The target is a HigA2-like helix-turn-helix domain-containing protein from Cyanophyceae.

Target sequence: MTFEESSGNVFTDLGLSNADELFRRGKIGLQVLRILKQRNLKQHEISELLDIRQQALSHLMKEEFQRFSEGKLLIFLKRLNTEIT

Starting nanobody, numbered sequentially along the chain: EVQLVESGGGVVQPGGSLRLSCAASGFTISDYAMYWYRQAAGIERELIATISRRGDTVYVDSVKGRFTISRDNSENTMYLQMNSLRAEDTGLYYCARDKGDASPDYYWGQGTLVTVSS

Computed backbone of the complex, before any changes:
Amino acid sequence: MTFEESSGNVFTDLGLSNADELFRRGKIGLQVLRILKQRNLKQHEISELLDIRQQALSHLMKEEFQRFSEGKLLIFLKRLNTEIT
Amino acid sequence: EVQLVESGGGVVQPGGSLRLSCAASGFTISDYAMYWYRQAAGIERELIATISRRGDTVYVDSVKGRFTISRDNSENTMYLQMNSLRAEDTGLYYCARDKGDASPDYYWGQGTLVTVSS
């Protein structure tokens, strides 16, 4: 098993066919979680804010970003960024 | 069964406009987030616009200010109004719907071709 530090995208290094898309989802998902942790919201408040059921939210909070489409993650990010204090 | 049918593609001059339609059947369009993707020859399909169940819209920077996603719930149809078209907008345009809240997969339409050339 050989591994080169060439791209910074570990999925490309493993030969995954959709590596760039998976990398984008990871980046978006981490940003979503960063904002959520700053907000200190309860689970049901997050579920309502993101418009998803709590089972789906559980996957997001566990960093299982591969369970979500890129489009869905972008909607989450939009919802968090458009909330007004 | 879920079906998505795109239409409205064609050949247009740079600076021109087109309106794409995505007619949905087998589900109520307002119950799901929906998306427009495009694919130019030789590159991966890229997300360009989203509309949430609540009507929130998100655009990628390359189309922001030029494209508008909308829907008509009485016609169960989503639209993409494309203005100020450029050569780089040439490609196959797909509409898509999530398969669920926590699913990475989409239902896809067959695509409609947009060619921007002088």
């Amino acid at each position: 098993m050989t591994f080169e530090e060439s791209s910074g995208n570990v999925f490309t290094d493993l030969g995954l066919s959709n590596a760039d898309e998976l990398f984008r989802r990871g980046k978006i998902g981490l940003q979503v979680l960063r904002i959520l942790k700053q907000r200190n919201l309860k689970q049901h408040e997050i579920s309502e804010l993101l418009d998803i059921r709590q089972q789906a939210l559980s996957h997001l909070m566990k960093e299982e970003f591969q369970r979500f489409s890129e489009g869905k993650l972008l909607i989450f990010l939009k919802r968090l960024n458009t909330e007004i204090t | 069964e879920v079906q998505l049918v795109e239409s409205g593609g064609g050949v247009v001059q740079p600076g021109g406009s087109l309106r794409l339609s995505c007619a949905a059947s087998g589900f109520t369009i307002s119950d799901y987030a929906m998306y427009w993707y495009r694919q130019a020859a030789g590159i991966e399909r890229e997300l360009i616009a989203t509309i949430s169940r609540r009507g929130d819209t998100v655009y990628v920077d390359s189309v922001k200010g030029r494209f508008t996603i909308s829907r008509d719930n009485s016609e169960n149809t989503m639209y993409l109004q494309m203005n100020s078209l450029r050569a780089e907008d040439t490609g196959l345009y797909y509409c898509a719907r999530d398969k669920g809240d926590a699913s990475p997969d989409y239902y896809w339409g067959q695509g409609t071709l947009v060619t921007v050339s002088s």

All complexes here are computed models, and the binding outcomes drawn from them are predictions, not measurements.

Arg53Asp/Asp56Lys ranks worse than the starting design, which remains the current lead. These CDR2 residues originally form salt bridges with target Asp51 and Arg79, respectively. Reversing both charges probably turns attraction into repulsion, though the variant has no reliable pose to confirm it.

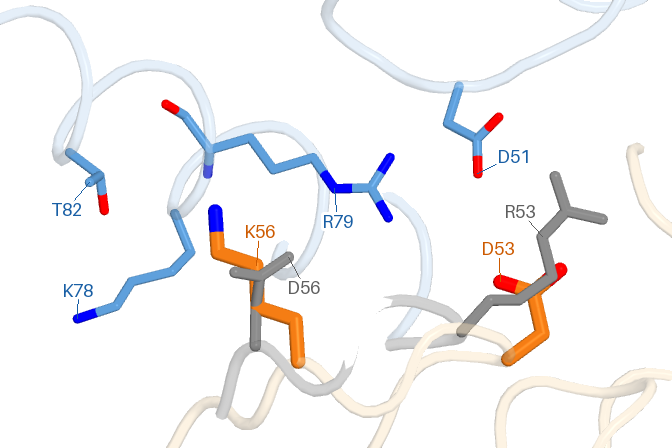
Arg53Asp/Asp56Lys near target Asp51 and Arg79, with old side chains gray, new ones orange and target residues blue. Throughout, dashed lines are the polar contacts of just the one model drawn; the text counts only contacts that most of the models share.

Ser52Ala/Asp101Glu is predicted to bind more tightly and becomes the current lead. In CDR2, alanine keeps serine's contact with target Ile75. In CDR3, the longer glutamate retains a hydrogen bond to the backbone of target Arg53 and trades the salt bridge for packing against that residue and target Ala56. Either substitution could account for the gain.

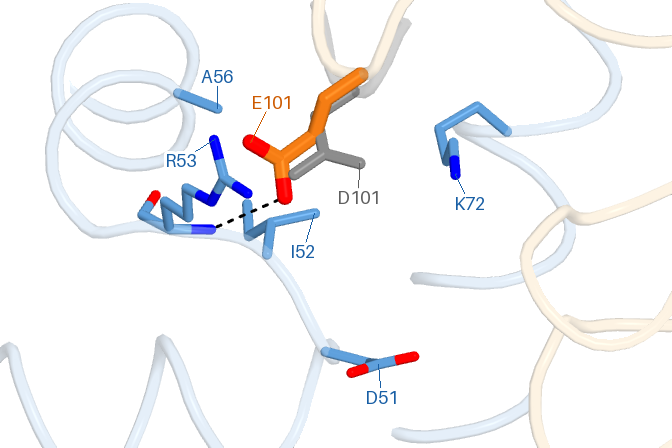
Asp101Glu beside target Ile52, Arg53 and Ala56.

Ala52Tyr/Glu101Tyr ranks far worse and cannot be placed reliably on the target. A ring may be too bulky where alanine meets target Ile75, and removing the glutamate takes an acid away from target Arg53.

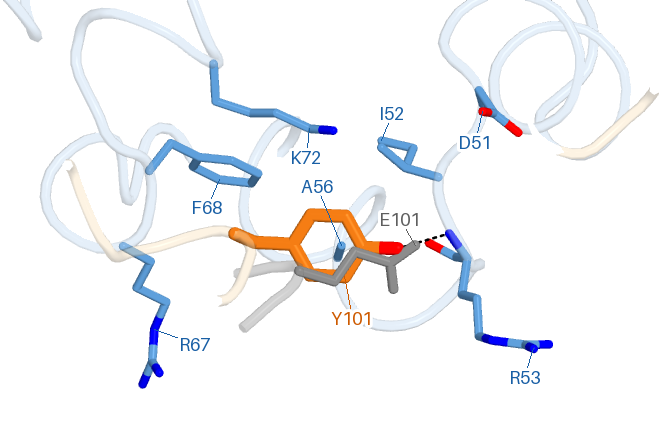
Glu101Tyr with target Ile52, Arg53 and Lys72.

Arg54Asp/Val58Glu leaves predicted binding about the same and is not kept. The new CDR2 acids form salt bridges with target Arg79 and Lys78, respectively. Losses may offset these: hydrogen bonds to the target backbone at Glu48 and Leu49 disappear, as does packing against target Leu74. Binder Asp56 merely switches partners, from target Arg79 to Lys78.

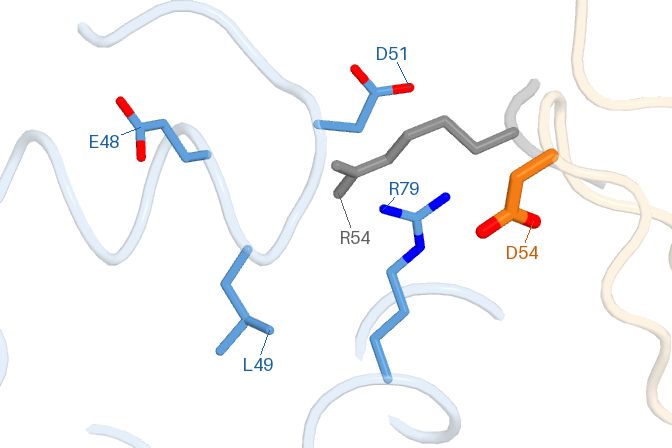
Arg54Asp among target Glu48, Leu49, Asp51 and Arg79.

Thr57Asp/Glu101Ile/Tyr106Ser is predicted to diminish binding. The aspartate gains a salt bridge with target Lys78, but isoleucine cannot keep glutamate's hydrogen bond to target Arg53. Further along CDR3, serine gives up tyrosine's contacts with target Ser69 and Gly71. The CDR3 losses plausibly outweigh the added charge pair.

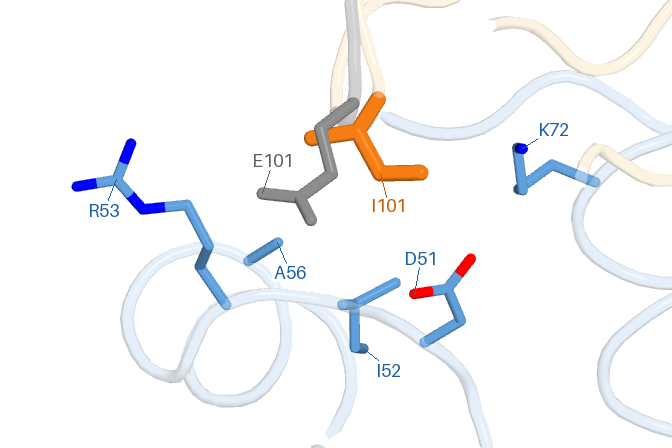
Glu101Ile near target Ile52, Arg53 and Lys72.

Tyr35Gln/Thr57Tyr ranks better and is carried forward. In CDR1, glutamine makes no lasting contact where tyrosine touched target Gly71 and Lys72, while the new Tyr57 forms a hydrogen bond through its backbone to target Lys78. Elsewhere, binder Tyr37 gains a hydrogen bond to target Glu21, and binder Thr50 settles against target Gly71. The benefit may be indirect, but the contacts do not clearly explain it.

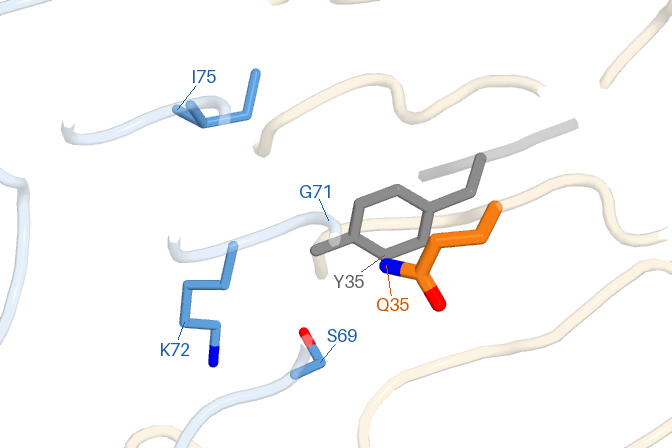
Tyr35Gln facing target Gly71, Lys72 and Ile75.

With Thr50His/Glu101Tyr, the nanobody is predicted to bind far more weakly. Histidine preserves the CDR2 contacts with target Gly71 and Ile75. Tyrosine, however, only grazes the surface, whereas the current lead's glutamate holds target Arg53 through both a salt bridge and a hydrogen bond. That is the most visible loss, although histidine may contribute.

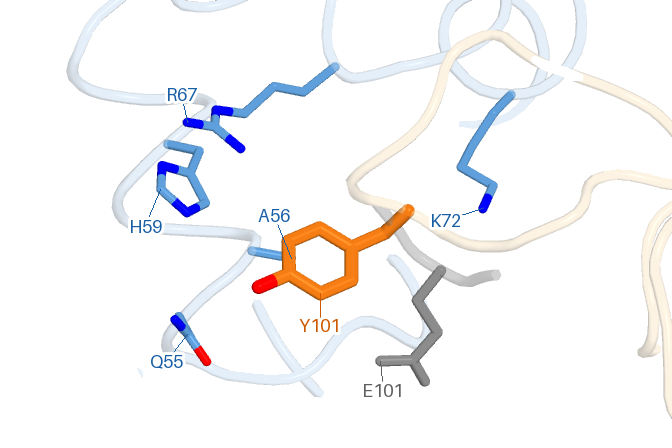
Glu101Tyr near target Ala56, Arg67 and Lys72, with the old binder laid onto the new pose.

Ala52Lys/Ala102Glu/Pro104Leu ranks far worse, leaving no trustworthy pose. The three compact residues it replaces rest against the target: Ala52 on Ile75, Ala102 on Ala56 and Phe68, and Pro104 on Arg67. Long charged side chains probably suit the first two, nonpolar sites poorly.

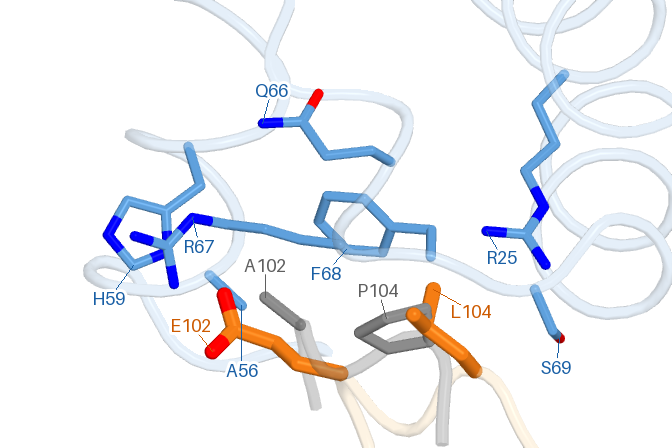
Ala102Glu/Pro104Leu with target Ala56, Arg67 and Phe68.

Weaker binding is predicted for Tyr57Thr/Tyr106Lys. Threonine keeps the backbone hydrogen bond to target Lys78, but lysine only brushes target Ser69, where the aromatic ring had packed. The bond between binder Tyr37 and target Glu21 also goes, suggesting a looser fit in this region.

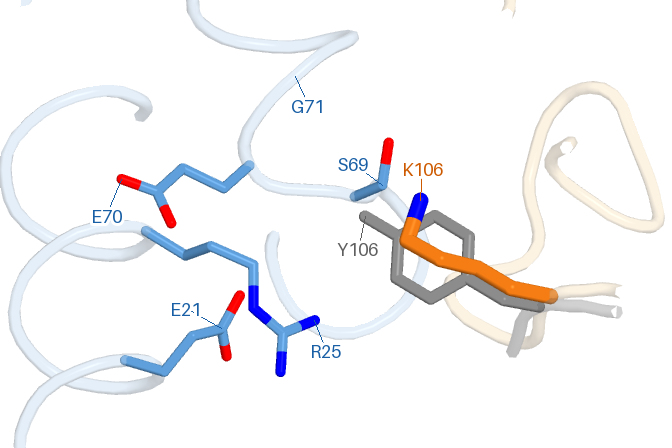
Tyr106Lys near target Glu21, Arg25 and Ser69.

Thr50His/Arg54Tyr is predicted to diminish binding sharply. Tyrosine forfeits arginine's salt bridge with target Asp51 and its hydrogen bond to the backbone of target Glu48. Histidine stays on target Ile75 but leaves Gly71. The whole pose shifts, so the cost is hard to assign to either substitution.

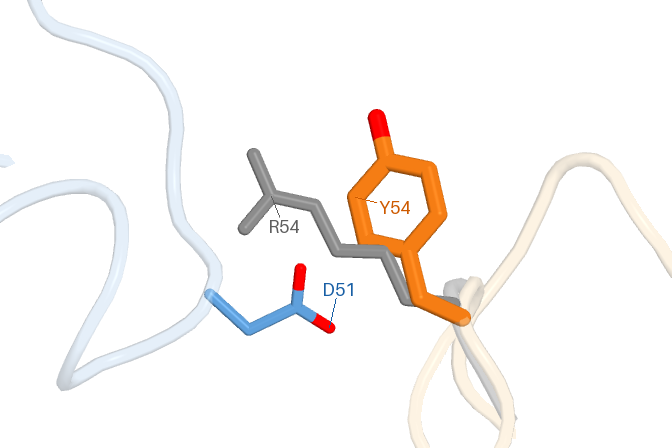
Arg54Tyr beside target Asp51, with the old binder superimposed on the new pose.

Val58Tyr/Pro104Asp ranks worse. Valine nestles among target Leu74, Ile75 and Lys78, whereas the larger tyrosine keeps only Leu74. Aspartate loses proline's packing against target Arg67 and forms no salt bridge in return, despite the arginines nearby.

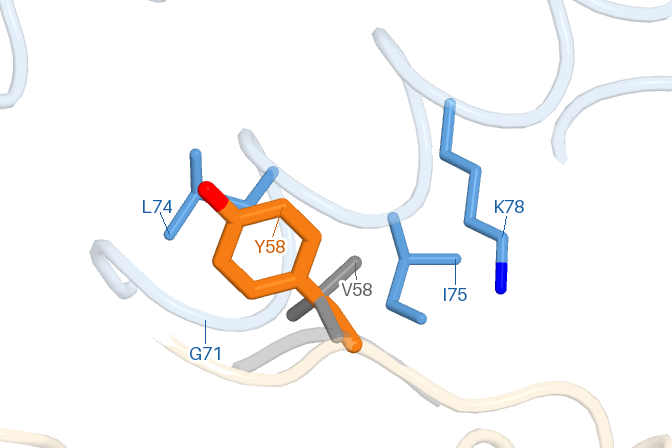
Val58Tyr against target Leu74, Ile75 and Lys78.

Arg54Tyr/Ala102Leu/Pro104Ala is predicted to bind much more weakly. Leucine extends its packing to target Gln55 and His59, but tyrosine again drops the polar bonds to target Glu48 and Asp51, and alanine scarcely reaches target Arg67. These losses could mask any benefit from the leucine.

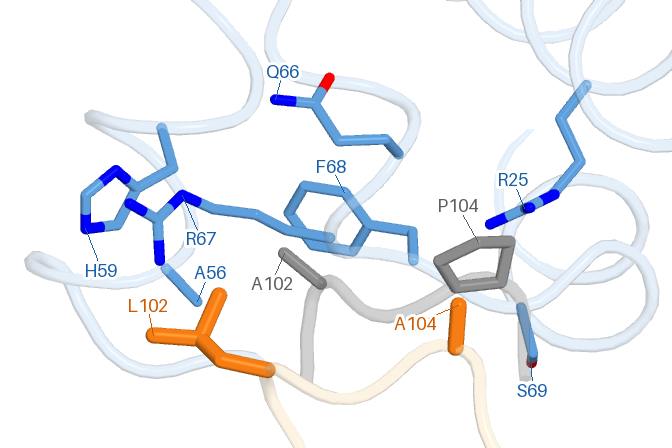
Ala102Leu/Pro104Ala near target Ala56, His59, Arg67 and Phe68.

Ala52Val/Ala102Leu/Pro104Gly is predicted to boost binding and becomes the current lead. Valine stays against target Ile75, while leucine adds target His59 and Arg67 to the existing contacts with Ala56 and Phe68. Glycine's backbone forms hydrogen bonds with target Arg25 and the backbone of target Arg67, perhaps because glycine offers flexibility and an amide hydrogen that proline lacks. Binder Arg54 is retained this time, and the three substitutions share the credit.

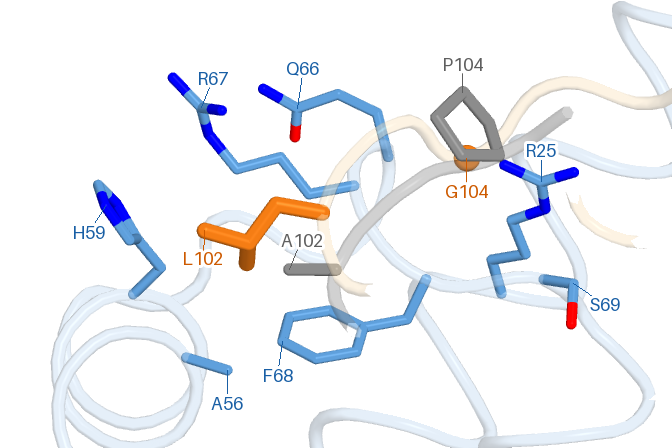
Ala102Leu/Pro104Gly near target Arg25, His59, Arg67 and Phe68.

Val52Leu/Tyr106Lys ranks far worse, and its pose is uncertain. In the current lead, Tyr106 forms hydrogen bonds with target Glu21 and Arg25 while lying against target Ser69, a combination lysine is unlikely to reproduce. Leucine may also crowd target Ile75.

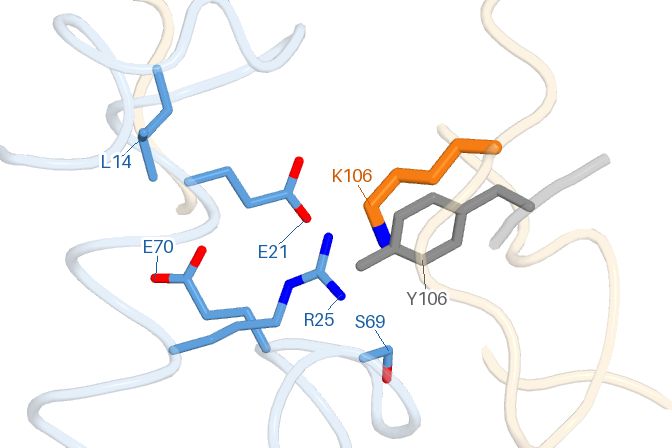
Tyr106Lys with target Glu21, Arg25, Ser69 and Glu70.

Tyr57Thr/Glu101Asp/Leu102Ala ranks about level with the current lead and is not adopted. Threonine preserves the backbone bond to target Lys78, and aspartate leaves target Arg53 for a salt bridge with target Lys72. Alanine packs less widely than leucine, but it and binder Ser103 gain backbone hydrogen bonds to target Arg67. CDR3 appears to compensate through different contacts.

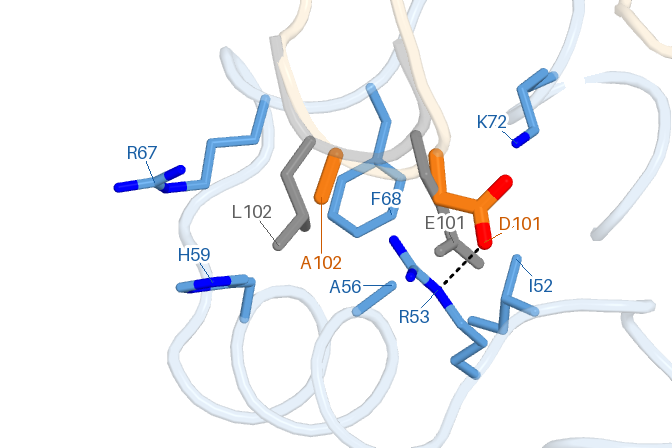
Glu101Asp/Leu102Ala among target Arg53, His59, Arg67 and Lys72.

Predicted binding weakens with Val52Gln/Tyr57Gln/Leu102Phe. The glutamines maintain the contacts with target Ile75 and Lys78, though the first puts a polar group against a nonpolar one. Phenylalanine reaches target Gln55 at the expense of Arg67 and Phe68, and binder Arg54 loses its bond to target Glu48. Any of these could contribute.

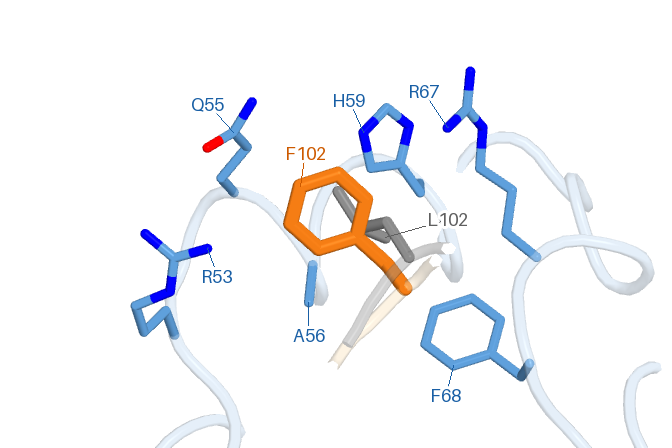
Leu102Phe beside target Gln55, Ala56, His59 and Phe68.

Thr50Arg/Arg54Tyr/Gly104Ser ranks far worse and yields no dependable pose. Possible causes are crowding where threonine meets target Gly71, removal of the salt bridge from binder Arg54 to target Asp51, and reduced backbone freedom beside target Arg25 and Arg67.

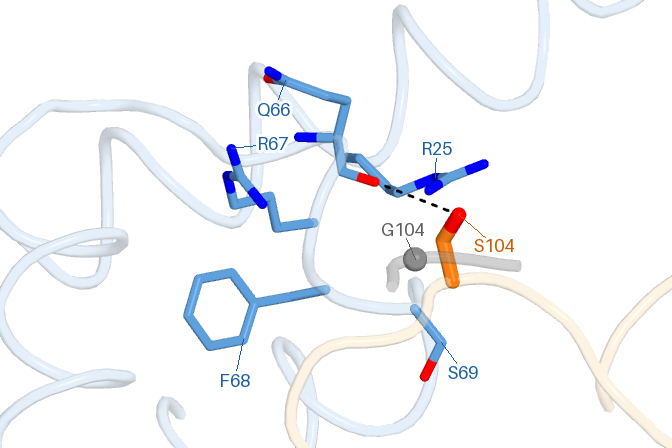
Gly104Ser near target Arg25, Gln66 and Arg67.

The best design overall is the lead established by Ala52Val/Ala102Leu/Pro104Gly. Relative to the start it carries Tyr35Gln/Ser52Val/Thr57Tyr/Asp101Glu/Ala102Leu/Pro104Gly and ranks far better, with a confidently modelled interface.

Final sequence: EVQLVESGGGVVQPGGSLRLSCAASGFTISDYAMQWYRQAAGIERELIATIVRRGDYVYVDSVKGRFTISRDNSENTMYLQMNSLRAEDTGLYYCARDKGELSGDYYWGQGTLVTVSS

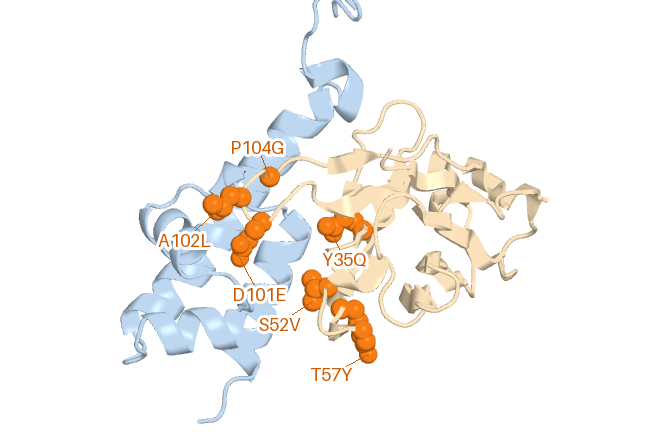
The final complex, with the target pale blue, the binder pale orange and side chains that differ from the start shown as orange spheres.

The predictions favor a binder that holds this target mainly through CDR2 and CDR3. In CDR2, they favor compact side chains against the target helix: Thr50 on target Gly71, valine or alanine at 52 on target Ile75, and Val58 among target Leu74, Ile75 and Lys78. Around these, binder Arg53 and Arg54 pair with target Asp51, and binder Asp56 with target Arg79, although acids introduced together at 54 and 58 rank about as well. Position 57 bonds through its backbone with a variety of side chains.

In CDR3, the preferred pattern is an acid at 101 for target Arg53 or Lys72, leucine or alanine at 102 for target Ala56 and Phe68, and glycine at 104 for backbone bonds to target Arg25 and Arg67. Binder Tyr106 covers target Ser69 and joins framework Tyr37 in bonding to target Glu21.

The models disfavor variants with large residues at binder position 50, anything bigger than valine at 52, reversed charges at 53 and 56, tyrosine at 54 or 58, an uncharged residue at 101, or a replacement for Tyr106. Because every variant combines substitutions, these preferences are inferred from combinations, and none is established for a single position.